The binder covered a face of the DUF4258 domain-containing protein made of strands, edged by loops and helices, where hydrophobic and aromatic side chains lay among polar and charged ones. All structures and effects on binding described here were computed by a model, and none was measured.

Target sequence: MKPSATYTMHATQRMHERGITQAHTQIVLKYGEINCDSYVLNQKNTQKTIHDLQKNCRKATPSQQASLQHDLKILKQILDKGGVVVVEYNNAVLTCYNFNSHKRRKNYHR

Starting minibinder, 70 residues: NEEEEESGEAGERRMMEFLRMVSRILRTREGVAEKLRAEAKLVTSKRFRRMLLDMAEDADHDEAEQALNQ

Structure prediction before any mutation:
């Protein structure tokens, strides 16, 4: 387990506003690609991580399988969201974003 | 209607480059919020501009919270 992040009160509030839970950010910190001060799970690397963990799960003990199944559940949620980015600043989670720019409501009037 | 979204490898590359630029600003550790807002005036992507302005607000707020907790 590489990074363990501290959350500020406002990071937690921002997460709720964007539909991102601490479970999501913990998984991004655990499996995400590091890009300087950011950790990224996009669609491609989330799918790859899911496939890798499913392979490991078939070889794991029952105890290890429970932990991997939890991680897989959260990874599938991240995949459904289109990816998650976590930004760190001063050794704390500053904020997080959905990786895709999917707007809540698209304007179809043109 | 602005077309800010890019998909595939080009969109991913732009996001990763954006995050690296953000990291350069964050690592200066002084005037971070002001620098993020200044950069927001320079970017053409509406999404990236909004992200920069939001991060500037978050950075200012987190600094104020840490000062109160001293």
């Amino acid at each position: 387990m590489k990074p363990s992040a501290t959350y500020t009160m406002h990071a937690t509030q921002r997460m709720h506003e964007r539909g991102i839970t601490q479970a999501h950010t913990q998984i991004v910190l655990k499996y995400g690609e590091i890009n300087c001060d950011s950790y990224v799970l996009n669609q491609k690397n989330t799918q790859k991580t899911i496939h890798d963990l499913q392979k490991n799960c078939r070889k794991a003990t029952p105890s290890q399988q429970a932990s991997l199944q939890h991680d897989l559940k959260i990874l599938k949620q991240i995949l459904d969201k289109g990816g998650v980015v976590v930004v760190e600043y001063n050794n704390a989670v500053l904020t997080c974003y959905n990786f895709n720019s999917h707007k809540r409501r698209k304007n179809y009037h043109r | 209607n602005e077309e800010e979204e890019e998909s595939g490898e080009a969109g991913e590359r732009r996001m990763m480059e954006f995050l690296r630029m953000v990291s350069r600003i964050l690592r200066t550790r002084e005037g971070v919020a002001e620098k993020l807002r200044a950069e927001a005036k320079l970017v053409t992507s509406k999404r990236f501009r909004r992200m920069l302005l939001d991060m500037a607000e978050d950075a200012d707020h987190d600094e104020a919270e840490q000062a109160l907790n001293q």

On binder helix 1, M15, M16 and L19 lay against target F99, V40 and V85, respectively, while S23 and R27 engaged target D37. On helix 3, M51 and M55 covered target Y97, and D54, E57 and D58 formed salt bridges with target R14 or R18. Each design was made from, and compared with, the best one so far, called the parent.

Checked in silico, N1D/S23M looked like a downgrade. Binder N1 had no steady contact, whereas S23 rested against target C36 and hydrogen-bonded to target D37. Methionine is longer and lacks the hydroxyl, which may explain the result, but the mutant could not be placed reliably on the target.

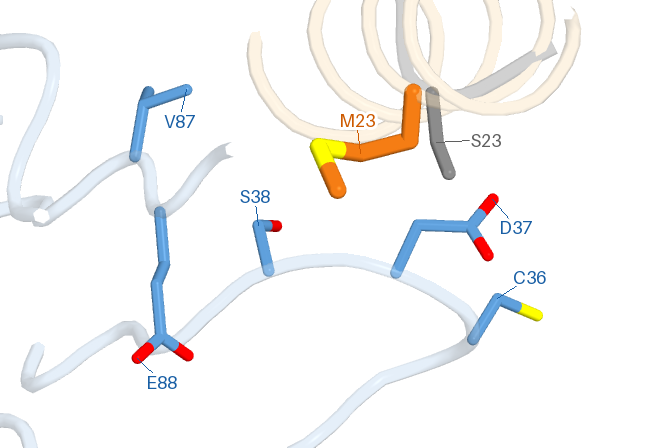
S23M near target C36, D37 and S38, with the old side chain in gray, the new one in orange and target residues in blue. The close-ups each come from a single predicted structure, whose polar contacts are dashed; only those that persist from model to model count as bonds in the text.

Predicted affinity for L19Y/E57A was severely compromised. In the parent, L19 sat against target S38 and V85, and E57 paired with target R14. Tyrosine may have crowded the first site, and alanine cannot form a salt bridge, though the modelled complex was too uncertain to confirm either explanation.

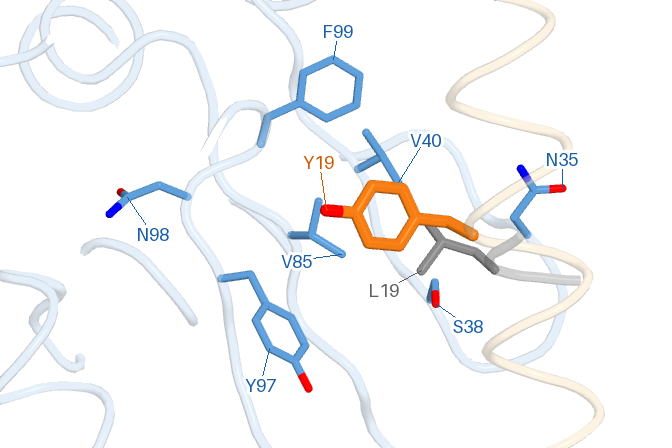
L19Y among target S38, V40, V85 and Y97.

The computed effect of D62F was highly favorable for binding. The aspartate, on helix 3, had touched only target T8. Phenylalanine kept that contact and reached target Y89, N90 and A92, while binder L26 and M55 gained contact with target L94. The ring probably buried a patch that a short, charged side chain had left exposed. This design became the parent.

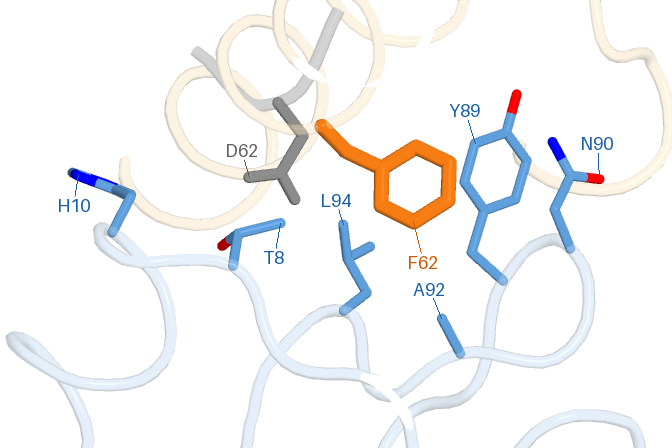
D62F with target T8, Y89, N90 and A92.

The complex bearing M16K/D54A was predicted to be much looser than the parent's. Binder K16 gained a salt bridge to target E33 but lost methionine's packing against target V40. Binder A54 touched target Y97, giving up the aspartate's salt bridges to target R14 and R18. The new contacts apparently did not make up for one or both losses.

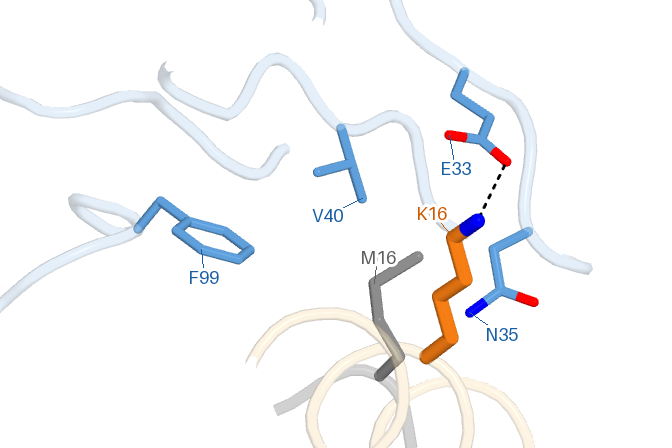
M16K beside target E33, N35 and V40.

The R27Q/R29E variant was modelled as a weaker binder than the parent. Neutral Q27 only grazed target D37, where arginine had made a salt bridge, and loop residue 29 lost its faint contact with target Y89 and N90. Binder R20 and M55 also lost some packing. The missing charge pair was a plausible cause, although it was not tested alone.

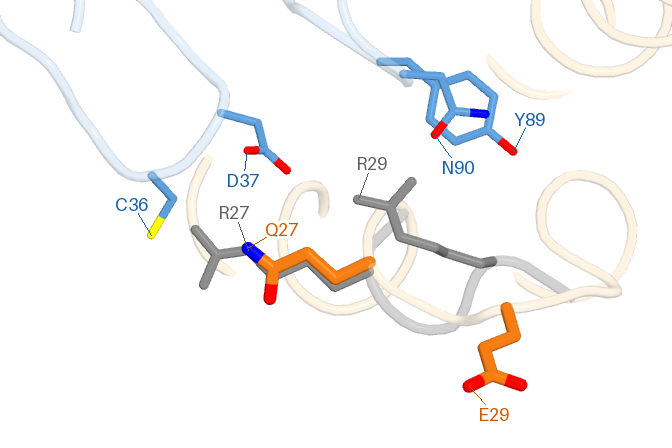
R27Q/R29E with target C36, D37, Y89 and N90.

With E12R/R47L, the binder was expected to bind far less tightly. Residue 12, on helix 1, still lay against target F99 despite its reversed charge. On helix 3, R47 had hydrogen-bonded to the backbone of target N98 and F99, which a leucine side chain cannot do, and L47 made no lasting contact. That was the more visible loss, but either mutation could have contributed.

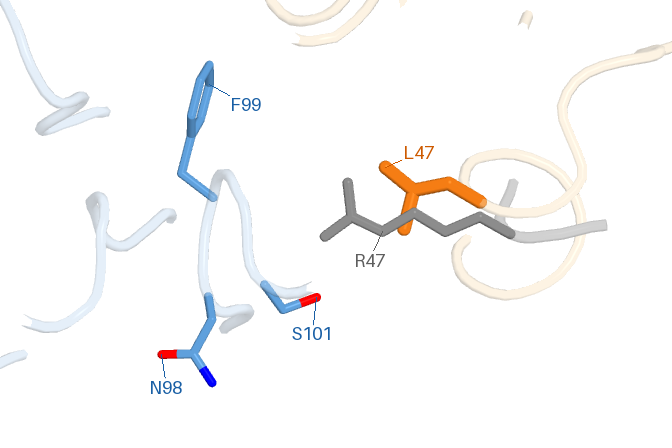
R47L near target N98, F99 and S101.

In silico, E9D/S23F looked like a major downgrade. Binder residue 9 lost only a glancing contact with target K44. Binder F23 lay against target S38 and V87, abandoning serine's hydrogen bond to target D37, and binder M16, L19 and R20 each lost an interaction. Together with the design carrying S23M, this suggested that bulk at position 23 unsettled helix 1.

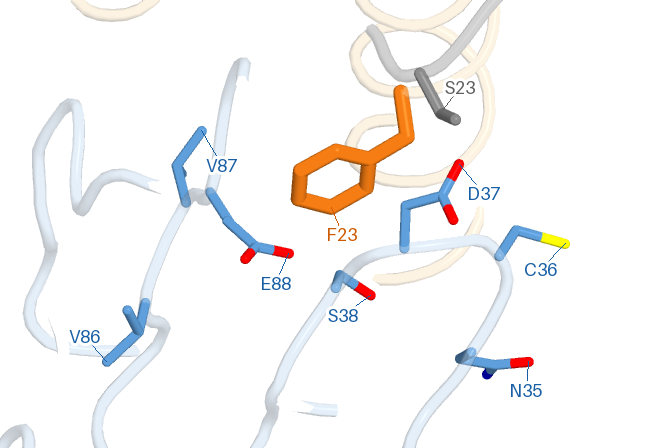
S23F among target C36, D37, S38 and V87.

Predicted affinity for E4A was essentially unaltered. This position in the binder's N-terminal loop had no steady contact with the target as either glutamate or alanine. The mutation was not kept.

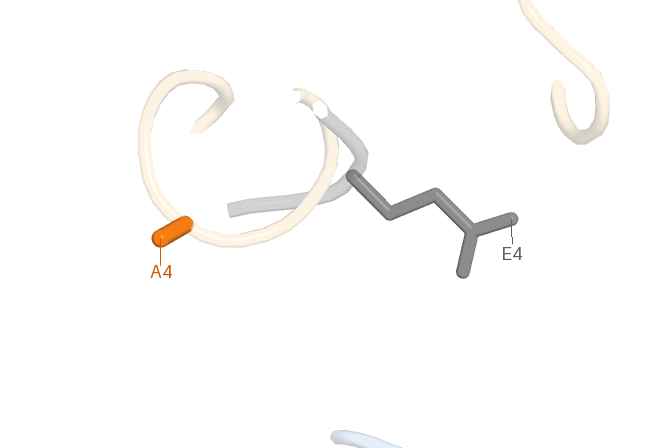
E4A, with the old binder laid onto the new pose and no target residue close enough to draw.

The computed effect of M55I was unfavorable for binding. Methionine had stretched from helix 3 across target L94, T95 and Y97, whereas isoleucine reached only the last of these. Binder E65 gained contacts with target M9 and H10, but binder S23 and V32 lost packing elsewhere. The site seemed to suit a long, flexible side chain better than a shorter, branched one.

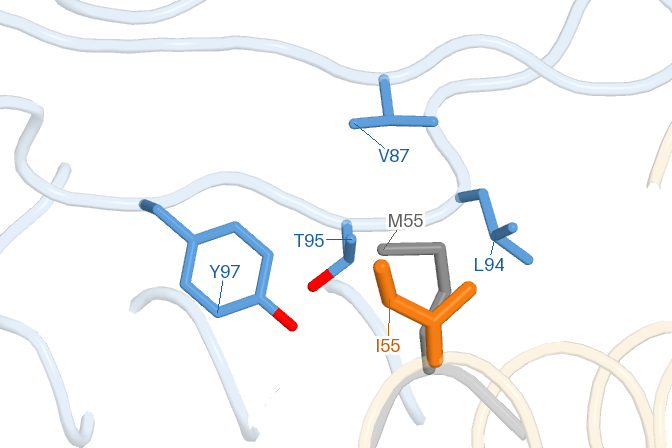
M55I facing target L94, T95 and Y97.

The complex bearing E9H was predicted to be about as tight as the parent's. Like glutamate, histidine at this helix 1 position merely brushed target K44, so the negative charge had probably contributed little.

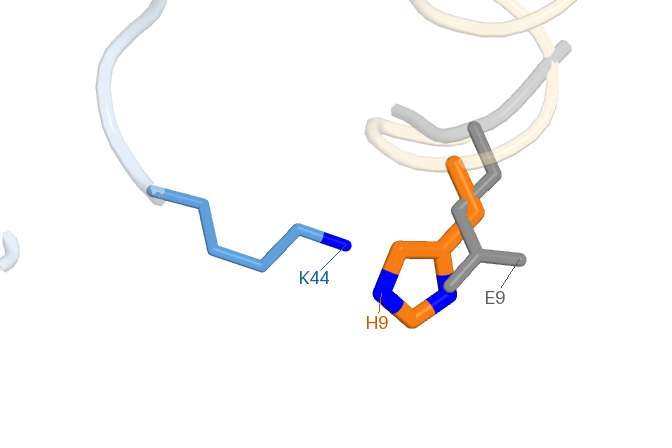
E9H near target K44.

The E12D/A59V variant was modelled as a stronger binder than the parent. Binder D12 stayed against target F99 and hydrogen-bonded to target N42, a bond that glutamate had made in the starting design but not in the parent. On helix 3, V59 packed against target L94, which alanine had scarcely reached. Elsewhere, binder E65 gained a hydrogen bond to the backbone of target H10, while binder D54 lost its salt bridge to target R14. The restored bond, the fuller hydrophobic packing or both may have helped. Both mutations joined D62F in the new parent.

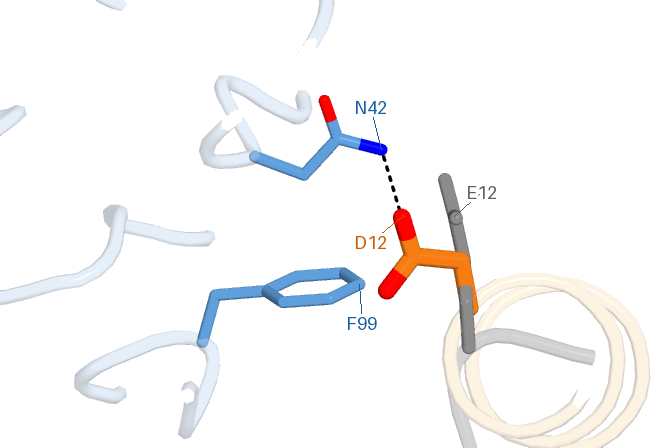
E12D beside target N42 and F99.

With E2L/E9K, the binder was expected to bind about as tightly as before. Loop residue 2 engaged the target in neither form, and residue 9 lost only its marginal contact with target K44. The parent was retained.

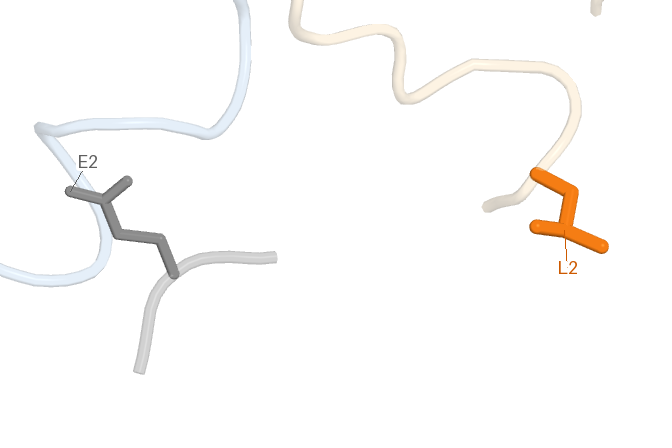
E2L, with the old binder laid onto the new pose and no target residue within drawing range.

Checked computationally, E4A/V32P looked like a wash. Binder residue 4 again had no partner, and proline in helix 2 skimmed target Y89 much as valine had. Nearby changes may have offset one another, with target L94 gaining contact from binder L26 while losing it from binder M55 and F62.

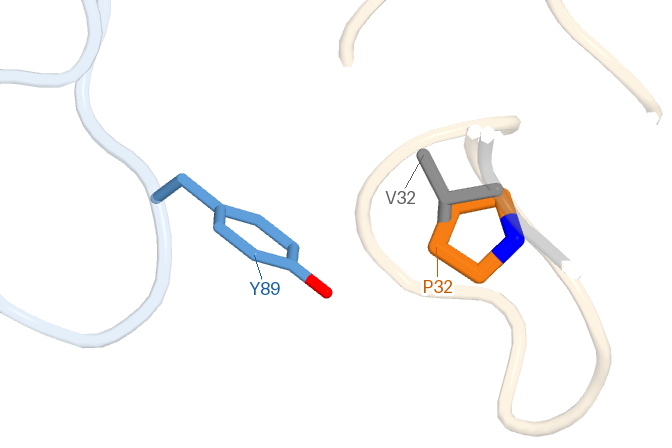
V32P next to target Y89.

Predicted affinity for L26I/F62I was sharply reduced. On helix 1, residue 26 still rested on target Y89. Binder I62 kept target Y89 and L94 but no longer reached target T8, N90 or A92, and new contacts from binder V59, E63 and Q66 did not rescue the design. Isoleucine probably could not replace the ring's broad surface, though L26I may have played a part.

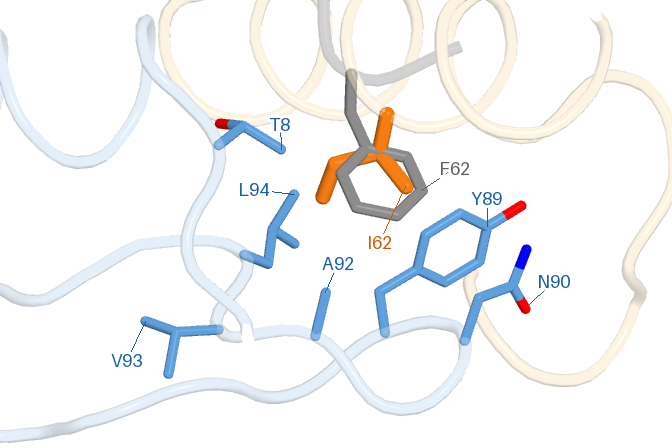
F62I with target T8, Y89, N90, A92 and L94.

The computed effect of H61Y was neutral for binding. Either ring lay against target H10 from helix 3. Binder D54 regained its salt bridge to target R14 while binder F62 lost contact with target L94, and the mutation was not carried forward.

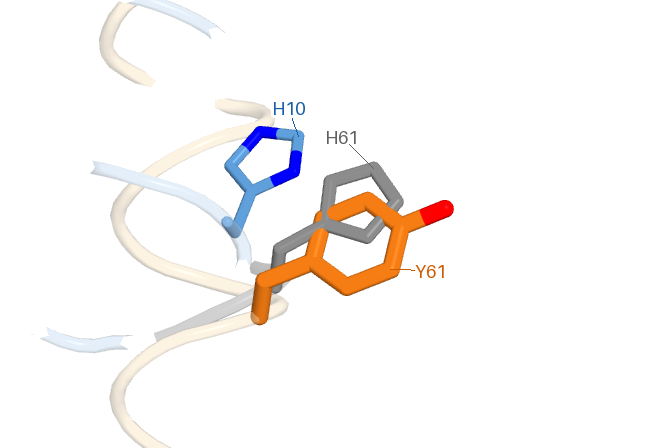
H61Y beside target H10.

The complex bearing L19M/E63Q was predicted to be far looser than the parent's. Binder M19 kept leucine's contact with target S38 but lost target V85. On helix 3, E63 had hydrogen-bonded to target Y89, which glutamine hardly touched. Both mutations were conservative, suggesting that leucine's branched shape, glutamate's carboxylate or both mattered.

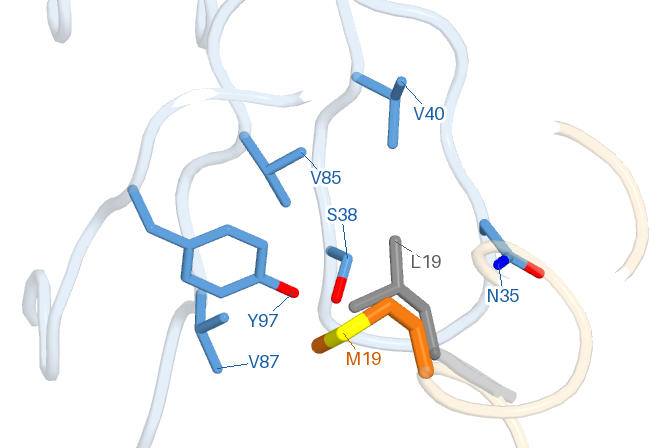
L19M among target S38, V40, V85 and V87.

With E4A/E6L, the binder was expected to hold on about as tightly as the parent. Neither N-terminal loop position made a steady target contact before or after mutation, and the parent stood.

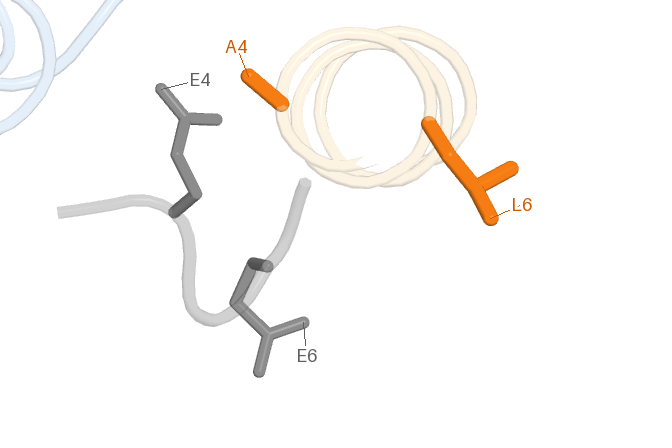
E4A/E6L, with the old binder laid onto the new pose and no target residue near enough to show.

The best design overall was E12D/A59V/D62F, which had a confidently modelled interface and was predicted to bind far better than the starting design.

Final sequence: NEEEEESGEAGDRRMMEFLRMVSRILRTREGVAEKLRAEAKLVTSKRFRRMLLDMAEDVDHFEAEQALNQ

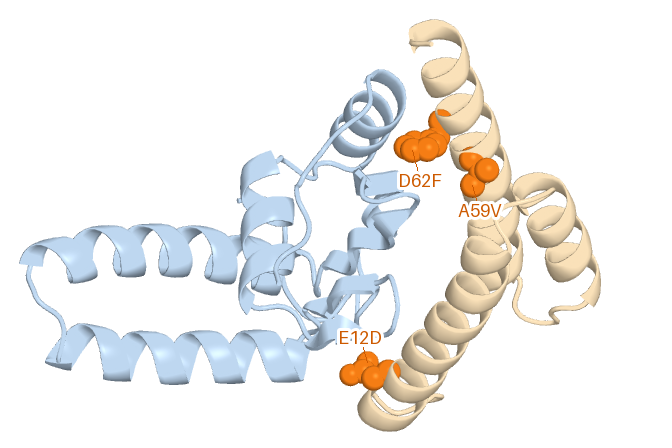
The whole final complex, with the target in pale blue, the binder in pale orange and the E12D/A59V/D62F side chains as orange spheres.

Against this target, the predictions most clearly favored phenylalanine at binder position 62, spanning target T8, Y89, N90 and A92, and methionine at 55, across target L94 and Y97. Both preferences rested on single mutations.

Support for the other positions came from paired mutations and was less certain. On helix 1, the predictions favored aspartate at 12 for target N42, methionine at 16 and leucine at 19 for target V40 and V85, and a small serine at 23 with arginine at 27 for target D37. On helix 3, they favored arginine at 47 for the backbone of target N98 and F99, acids at 54 and 57 for target R18 and R14, valine at 59 for target L94, and glutamate at 63 for target Y89.

Binder positions 2, 4, 6, 9, 32 and 61 each tolerated substitution without predicted gain. The predictions argued against adding bulk at 19 or 23, placing isoleucine at 55 or 62, and removing the charged side chains that bonded to the target around the hydrophobic contacts.